The target is a phosphatidylglycerol/phosphatidylinositol transfer protein from Rhizophagus.

Target sequence: MPYRISNIITVSIQPDPPLANQPAIFTISGTLKTGVITTGSKLVIFVLDNNGNTLGEALTDDICSFPGMTCPANYFSLIRKVQILNLPATYSFVVQILDASGKTLGCSLGTVTGTN

Starting nanobody, numbered sequentially along the chain: QVQLQESGGGLVQAGGSLRLSCAASGSISSALATGWYRQAPGKEREFVAAIFIRGSTNYADSVKGRFTISRDNAKNTVYLQMNSLKPEDTAVYYCAVLPLTRDRKRYWGQGTQVTVSS

Predicted starting complex, target first:
């Protein structure tokens, strides 16, 4: 039995990779094959260190409050400015889309490796 | 929610091998990261290895080249193959899972003892 999240989300980050202690622009988009974006649906962005520990607090936003969103929707197109402080040399961004009940509709993880 | 069961620990001579298993049960469908940690008596729990949702891996320097983490998604099981074991690998080994849930809390197994005799 598959237990994978079926929806694909696209994440573009500028600059890529993000510069330490400076903001980056996350552009997050997709069209749901399953599920729906409704009032209470959330965008969540957080960071993992290379050992899988969460770093800092997650950024959580109501998707339906983003400019250009009209809910309910099976699509999303979100632009979010993100600033992450005290990043280690290697870390991963996690971008999640949750429905109103907190079920994960989609997830993207990107790993950044730096030289200090 | 998530229940983790480690197995495969035991006593082994230096140079030997063991394979640890971490089976997850409950309503987990995906994990952002699954890892192994270990704690020797009188020491802090330390990272050993992790596998992330897209398949990338990370290892502590002390085990690189000797240990391999892998995942069987059909069985909801993560493995740690431990080769060329040394007495300093003696510890209780713990599985940890960071699931794709809204609480973003890491769940831990009960641990399995690995003892490497010289």
């Amino acid at each position: 039995m598959p237990y994978r999240i079926s929806n694909i989300i696209t994440v573009s980050i500028q600059p890529d990779p993000p510069l330490a202690n400076q903001p980056a622009i996350f552009t997050i988009s997709g069209t749901l094959k399953t599920g729906v974006i409704t009032t209470g649906s959330k965008l969540v962005i957080f960071v993992l260190d290379n050992n899988g520990n969460t770093l800092g607090e997650a950024l959580t936003d109501d998707i339906c409050s983003f400019p250009g969103m009209t809910c309910p929707a099976n699509y999303f197109s979100l632009i979010r400015k993100v600033q992450i402080l005290n990043l280690p040399a290697t870390y991963s961004f996690v971008v999640q889309i949750l429905d109103a009940s907190g079920k994960t509709l989609g997830c993207s993880l990107g790993t950044v490796t730096g030289t200090n | 929610q998530v229940q983790l069961q480690e197995s495969g620990g035991g006593l082994v001579q230096a140079g030997g091998s063991l394979r640890l298993s971490c089976a997850a049960s409950g309503s987990i469908s995906s994990a952002l990261a699954t890892g192994w940690y270990r704690q020797a008596p009188g020491k802090e729990r330390e990272f050993v290895a992790a596998i992330f949702i897209r398949g990338s891996t990370n290892y502590a320097d002390s085990v690189k080249g000797r240990f391999t983490i892998s995942r069987d998604n059909a069985k909801n099981t993560v493995y740690l193959q431990m080769n060329s074991l040394k007495p300093e690998d003696t510890a209780v080994y713990y599985c940890a899972v960071l699931p794709l849930t809204r609480d973003r809390k890491r769940y831990w197994g009960q641990g399995t003892q690995v003892t490497v005799s010289s």

All structures and outcomes here come from computation, and no affinity has been measured.

The first mutant is N58D, in the binder's CDR2, where Asn58 hydrogen-bonds to target Asn50 and Asn51 and to the backbone of Asn50. It ranks worse than the starting design, which remains the baseline. No reliable pose emerges, but aspartate probably suits this loop poorly because it adds charge and cannot donate a hydrogen bond.

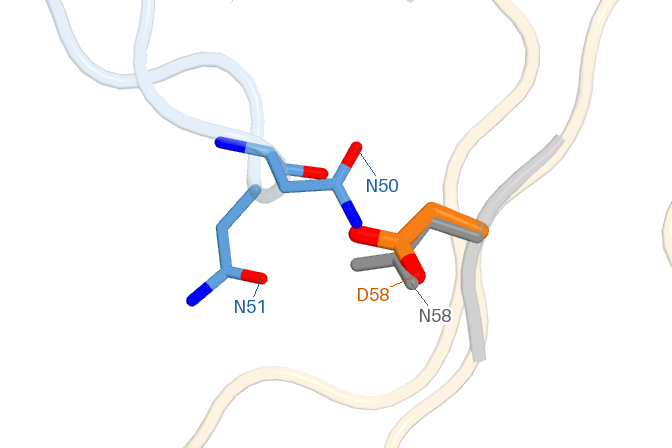
N58D laid onto the starting pose beside target Asn50 and Asn51, with the old side chain gray, the new one orange and target residues blue. Each close-up shows one of several predicted models, with close polar atoms joined by dashes; the text follows the consensus of the predictions, so the two can differ.

T101G removes a CDR3 side chain that only grazes target Gln96. The score is essentially unchanged, and the baseline stays. Glycine brushes target Gln96 and Thr104, while binder Arg102 loses contact with target Gly102. The threonine seems to contribute little.

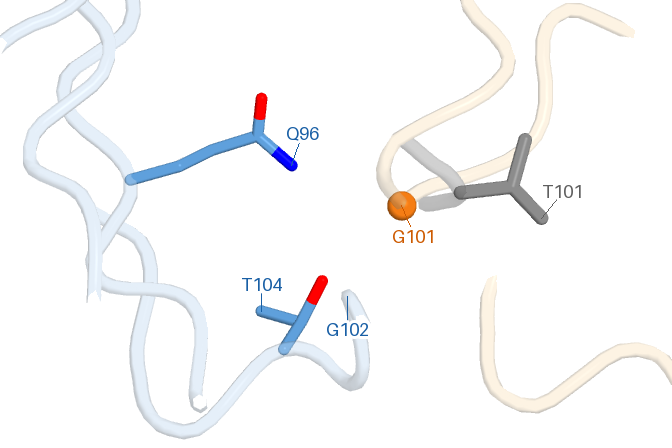
T101G with target Gln96, Gly102 and Thr104.

S56I replaces a CDR2 serine in faint contact with target Thr111. This mutant is a poorer predicted binder and is dropped. Its placement is too uncertain for contacts to explain the loss.

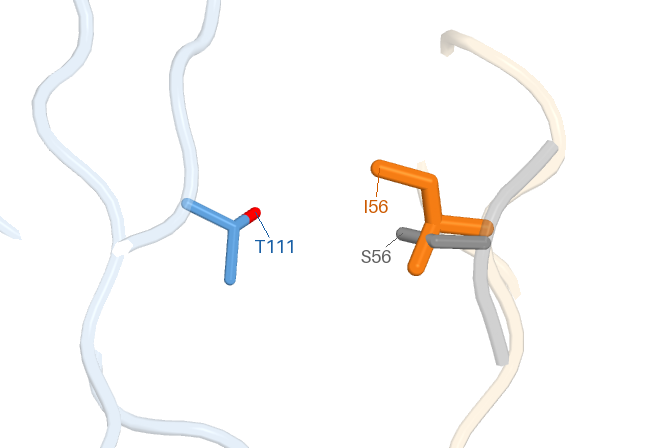
S56I with target Thr111.

T101V exchanges the hydroxyl of binder Thr101, at the fringe of target Gln96, for a methyl group. It ranks level with the baseline and is not kept. Valine is just as peripheral, and binder Ser30 stops resting on target Tyr3. Neither swap suggests a need for the hydroxyl.

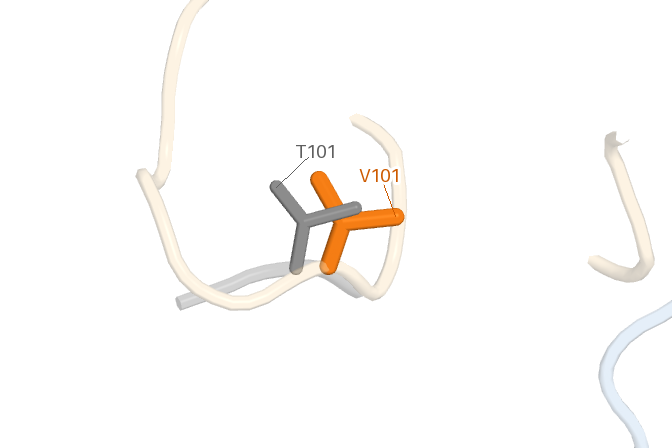
T101V, with no target residue near enough to be drawn.

I53L alters the CDR2 residue that lies against target Leu109. The modelled interaction gets stronger, and this mutant becomes the baseline. Leucine makes only light contact with target Cys107 and Leu109, so the contacts do not explain the gain. Moving the branch away from the backbone may let the loop settle more comfortably.

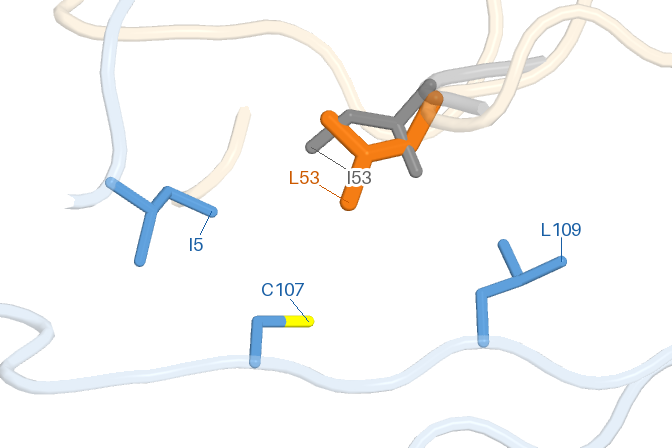
I53L with target Ile5, Cys107 and Leu109.

N58L puts a hydrocarbon in place of the binder amide that hydrogen-bonds to target Asn50 and Asn51. It is predicted to bind far more weakly, so Asn58 stays. The complex cannot be modelled with confidence. Although similar in size, leucine offers no hydrogen bonds, which probably leaves the target's polar loop unsatisfied.

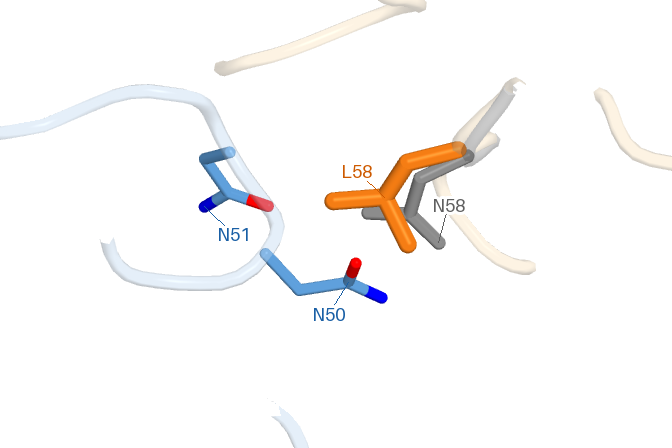
N58L laid onto the baseline pose, with target Asn50 and Asn51.

N58E tries a longer, acidic side chain in place of the same asparagine and its bonds to target Asn50 and Asn51. The mutant ranks far worse and is discarded. Again there is no dependable pose. Glutamate lacks a donor, as aspartate does, and may also be too long.

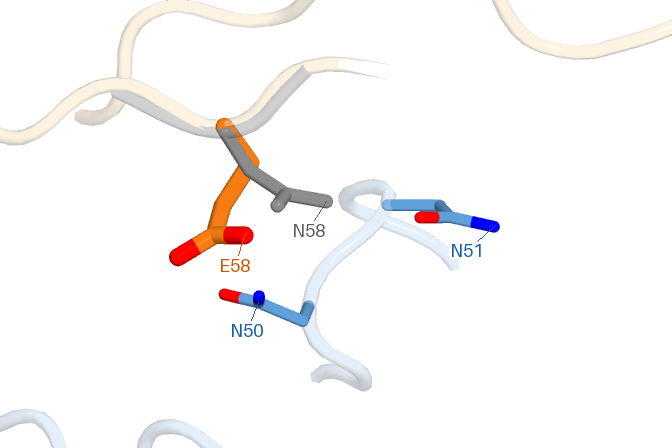
N58E laid onto the baseline pose, with target Asn50 and Asn51.

R54N shortens a CDR2 arginine that hydrogen-bonds to the backbone of target Leu109. The result is a better predicted binder and the new baseline. Asparagine keeps that bond, settles against Leu109 and adds a hydrogen bond to target Thr111, while binder Phe52 also reaches Leu109. A compact polar side chain appears to fit this strand more closely.

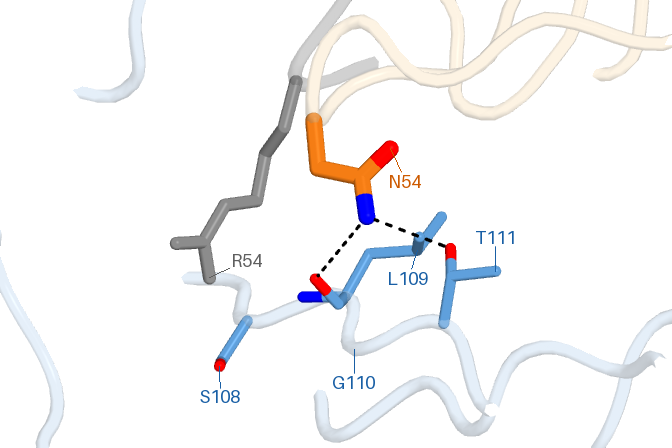
R54N with target Ser108, Leu109, Gly110 and Thr111.

R106F places an aromatic ring in CDR3, where Arg106 hydrogen-bonds to target Asn53. The modelled interaction gets much weaker, and the arginine is retained. No trustworthy pose is available, but phenylalanine cannot make that bond and is likely a poor partner for this asparagine-rich loop.

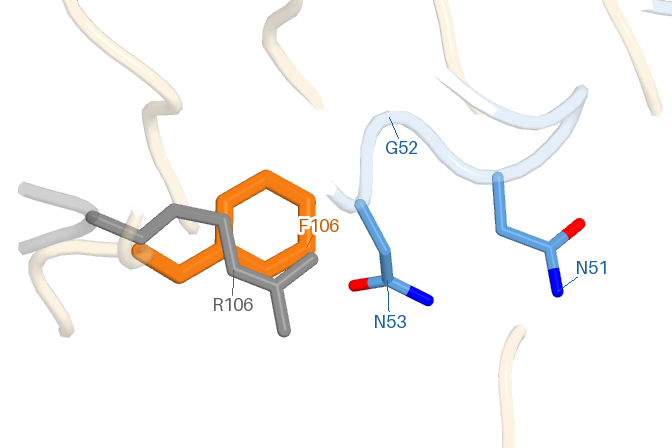
R106F laid onto the baseline pose, with target Asn51, Gly52 and Asn53.

S56R lengthens binder Ser56, which in the current baseline hydrogen-bonds to target Thr111. This mutant is predicted to bind more tightly and is carried forward. Arginine lies along Thr111 and hydrogen-bonds to target Asn50, although binder Asn54 loses its bond to the backbone of target Leu109. Bridging the strand and the polar loop plausibly outweighs that loss.

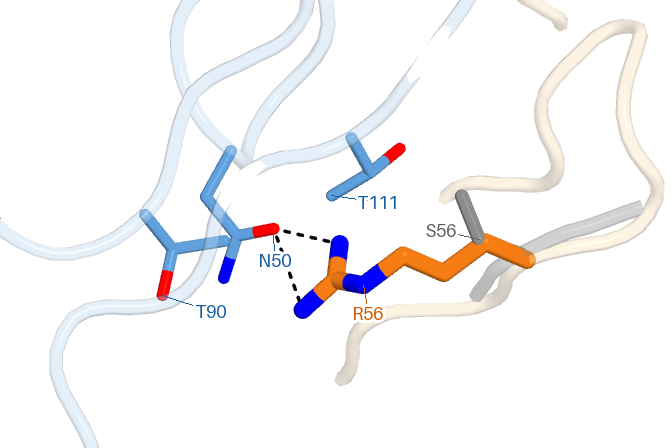
S56R with target Asn50, Thr90 and Thr111.

L53V shrinks binder Leu53, now seated against target Cys107 and Leu109. It is inferior by the score, so leucine stays. Valine keeps Leu109 but trades Cys107 for target Tyr3, and binder Phe52 loses its contact with Leu109. Valine and isoleucine both branch next to the backbone, a shape that seems less suited to this patch.

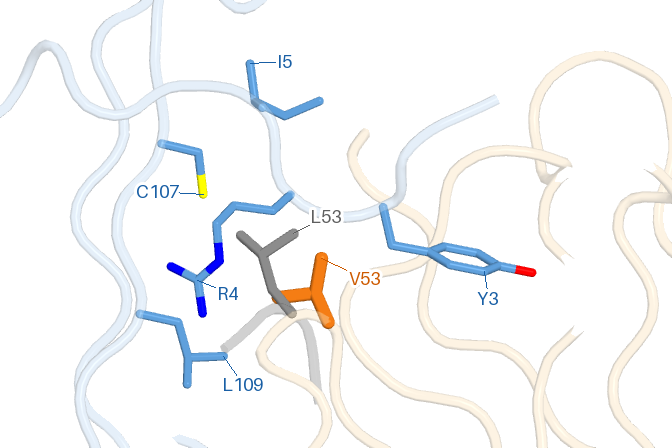
L53V with target Tyr3, Ile5, Cys107 and Leu109.

N58D returns on the current baseline, where binder Asn58 still bonds to target Asn50, its backbone and Asn51. It is a far poorer predicted binder and is set aside. Aspartate keeps contact and a hydrogen bond with Asn50 but loses the bonds to that backbone and to Asn51. Binder Arg104 also leaves target Ala58. The missing bonds support the inference that this position needs the amide's donor group.

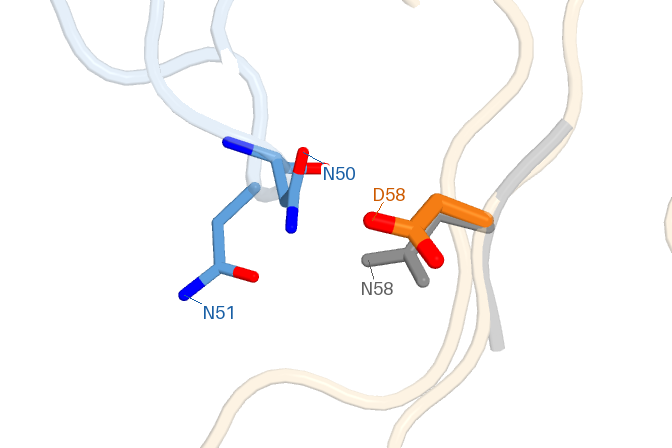
N58D with target Asn50 and Asn51.

R56F replaces the binder arginine that spans target Asn50 and Thr111. The ranking holds about steady, and the baseline is unchanged. The ring rests on target Thr90 and Thr111, while binder Asn58 loses a hydrogen bond to target Asn50. Extra packing may make up for the lost polar contacts.

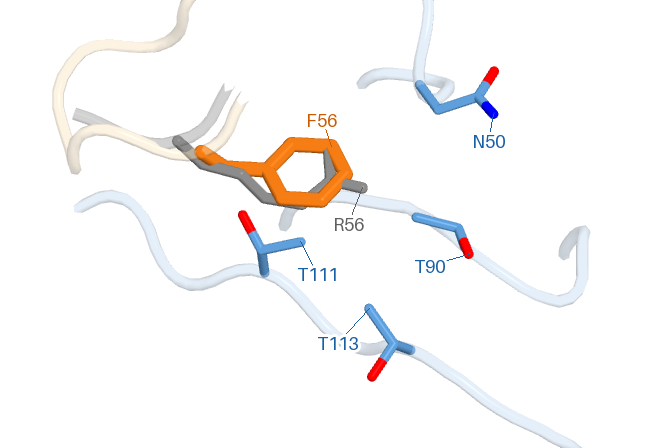
R56F with target Asn50, Thr90, Thr111 and Thr113.

R56Q substitutes a neutral amide for that arginine, with its bond to target Asn50 and contact with Thr111. The modelled interaction gets weaker, and the swap is not kept. Glutamine stays on Thr111 without bonding to Asn50 or gaining the ring's contact with target Thr90. A new contact between binder Leu100 and target Gln96 apparently does not compensate.

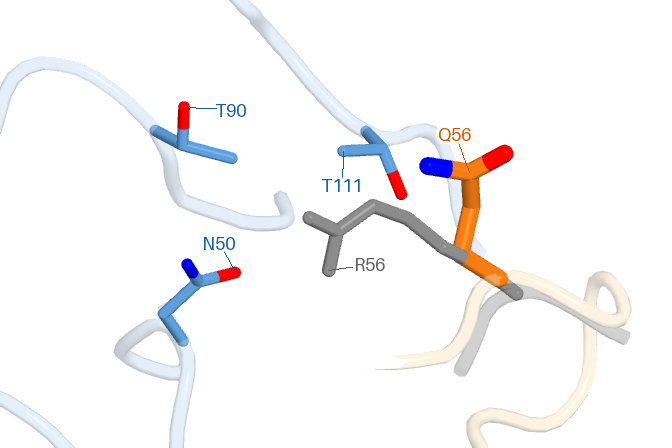
R56Q with target Asn50, Thr90 and Thr111.

L98G strips the side chain from the binder's Leu98, a CDR3 residue resting on target Leu48. Predicted binding is about the same, so the baseline stands. Glycine only skims target Gly52, but binder Pro99 takes over at Leu48, binder Leu32 meets target Leu109, and the backbone of binder Thr101 bonds to target Gln96. Meanwhile, binder Phe52 and Leu53 leave Leu109, and binder Leu100 leaves target Ile5. These gains and losses seem to cancel.

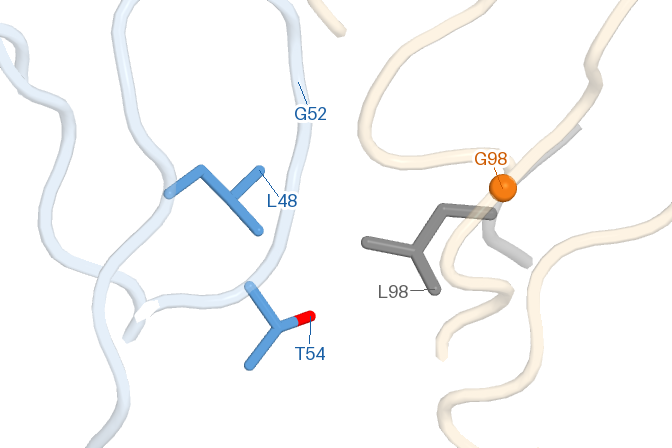
L98G with target Leu48, Gly52 and Thr54.

R56N puts a short amide in place of the binder arginine contacting target Asn50 and Thr111. It is neither superior nor inferior by the score, and arginine stays. Asparagine preserves both the bond to Asn50 and the packing on Thr111. This suggests that neither length nor positive charge is required, and that Thr111 plus a further contact is what counts.

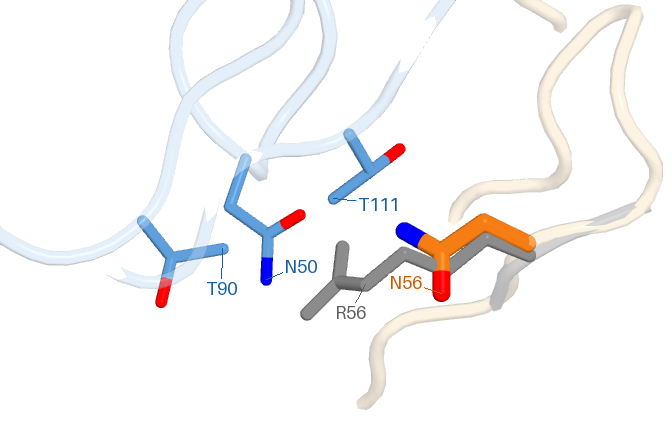
R56N with target Asn50, Thr90 and Thr111.

The best design overall carries I53L, R54N and S56R, all in CDR2. It ranks far better than the start, and its predicted interface is moderately confident.

Final sequence: QVQLQESGGGLVQAGGSLRLSCAASGSISSALATGWYRQAPGKEREFVAAIFLNGRTNYADSVKGRFTISRDNAKNTVYLQMNSLKPEDTAVYYCAVLPLTRDRKRYWGQGTQVTVSS

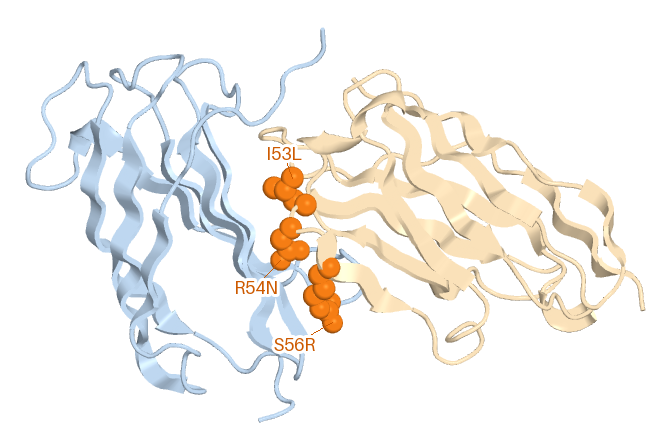
The final complex, with the target pale blue, the binder pale orange and the changed side chains as orange spheres.

The predictions favor polar partners for the target's loop from Asn50 to Asn53. Keep binder Asn58, avoiding acids and leucine there, and keep Arg106 rather than phenylalanine. Along the target strand from Cys107 to Thr111, they favor leucine over isoleucine or valine at binder position 53, and asparagine over arginine at 54. Binder position 56 does best when it touches target Thr111 and also Asn50 or Thr90, as arginine, asparagine and phenylalanine do. Serine, isoleucine and glutamine fare less well.

Binder Leu32, Phe52 and Leu100 cover hydrophobic target residues including Phe46, Val94, Leu48 and Ile5, though no swap tests them. Binder positions 98 and 101 tolerate the swaps tried, with no predicted gain.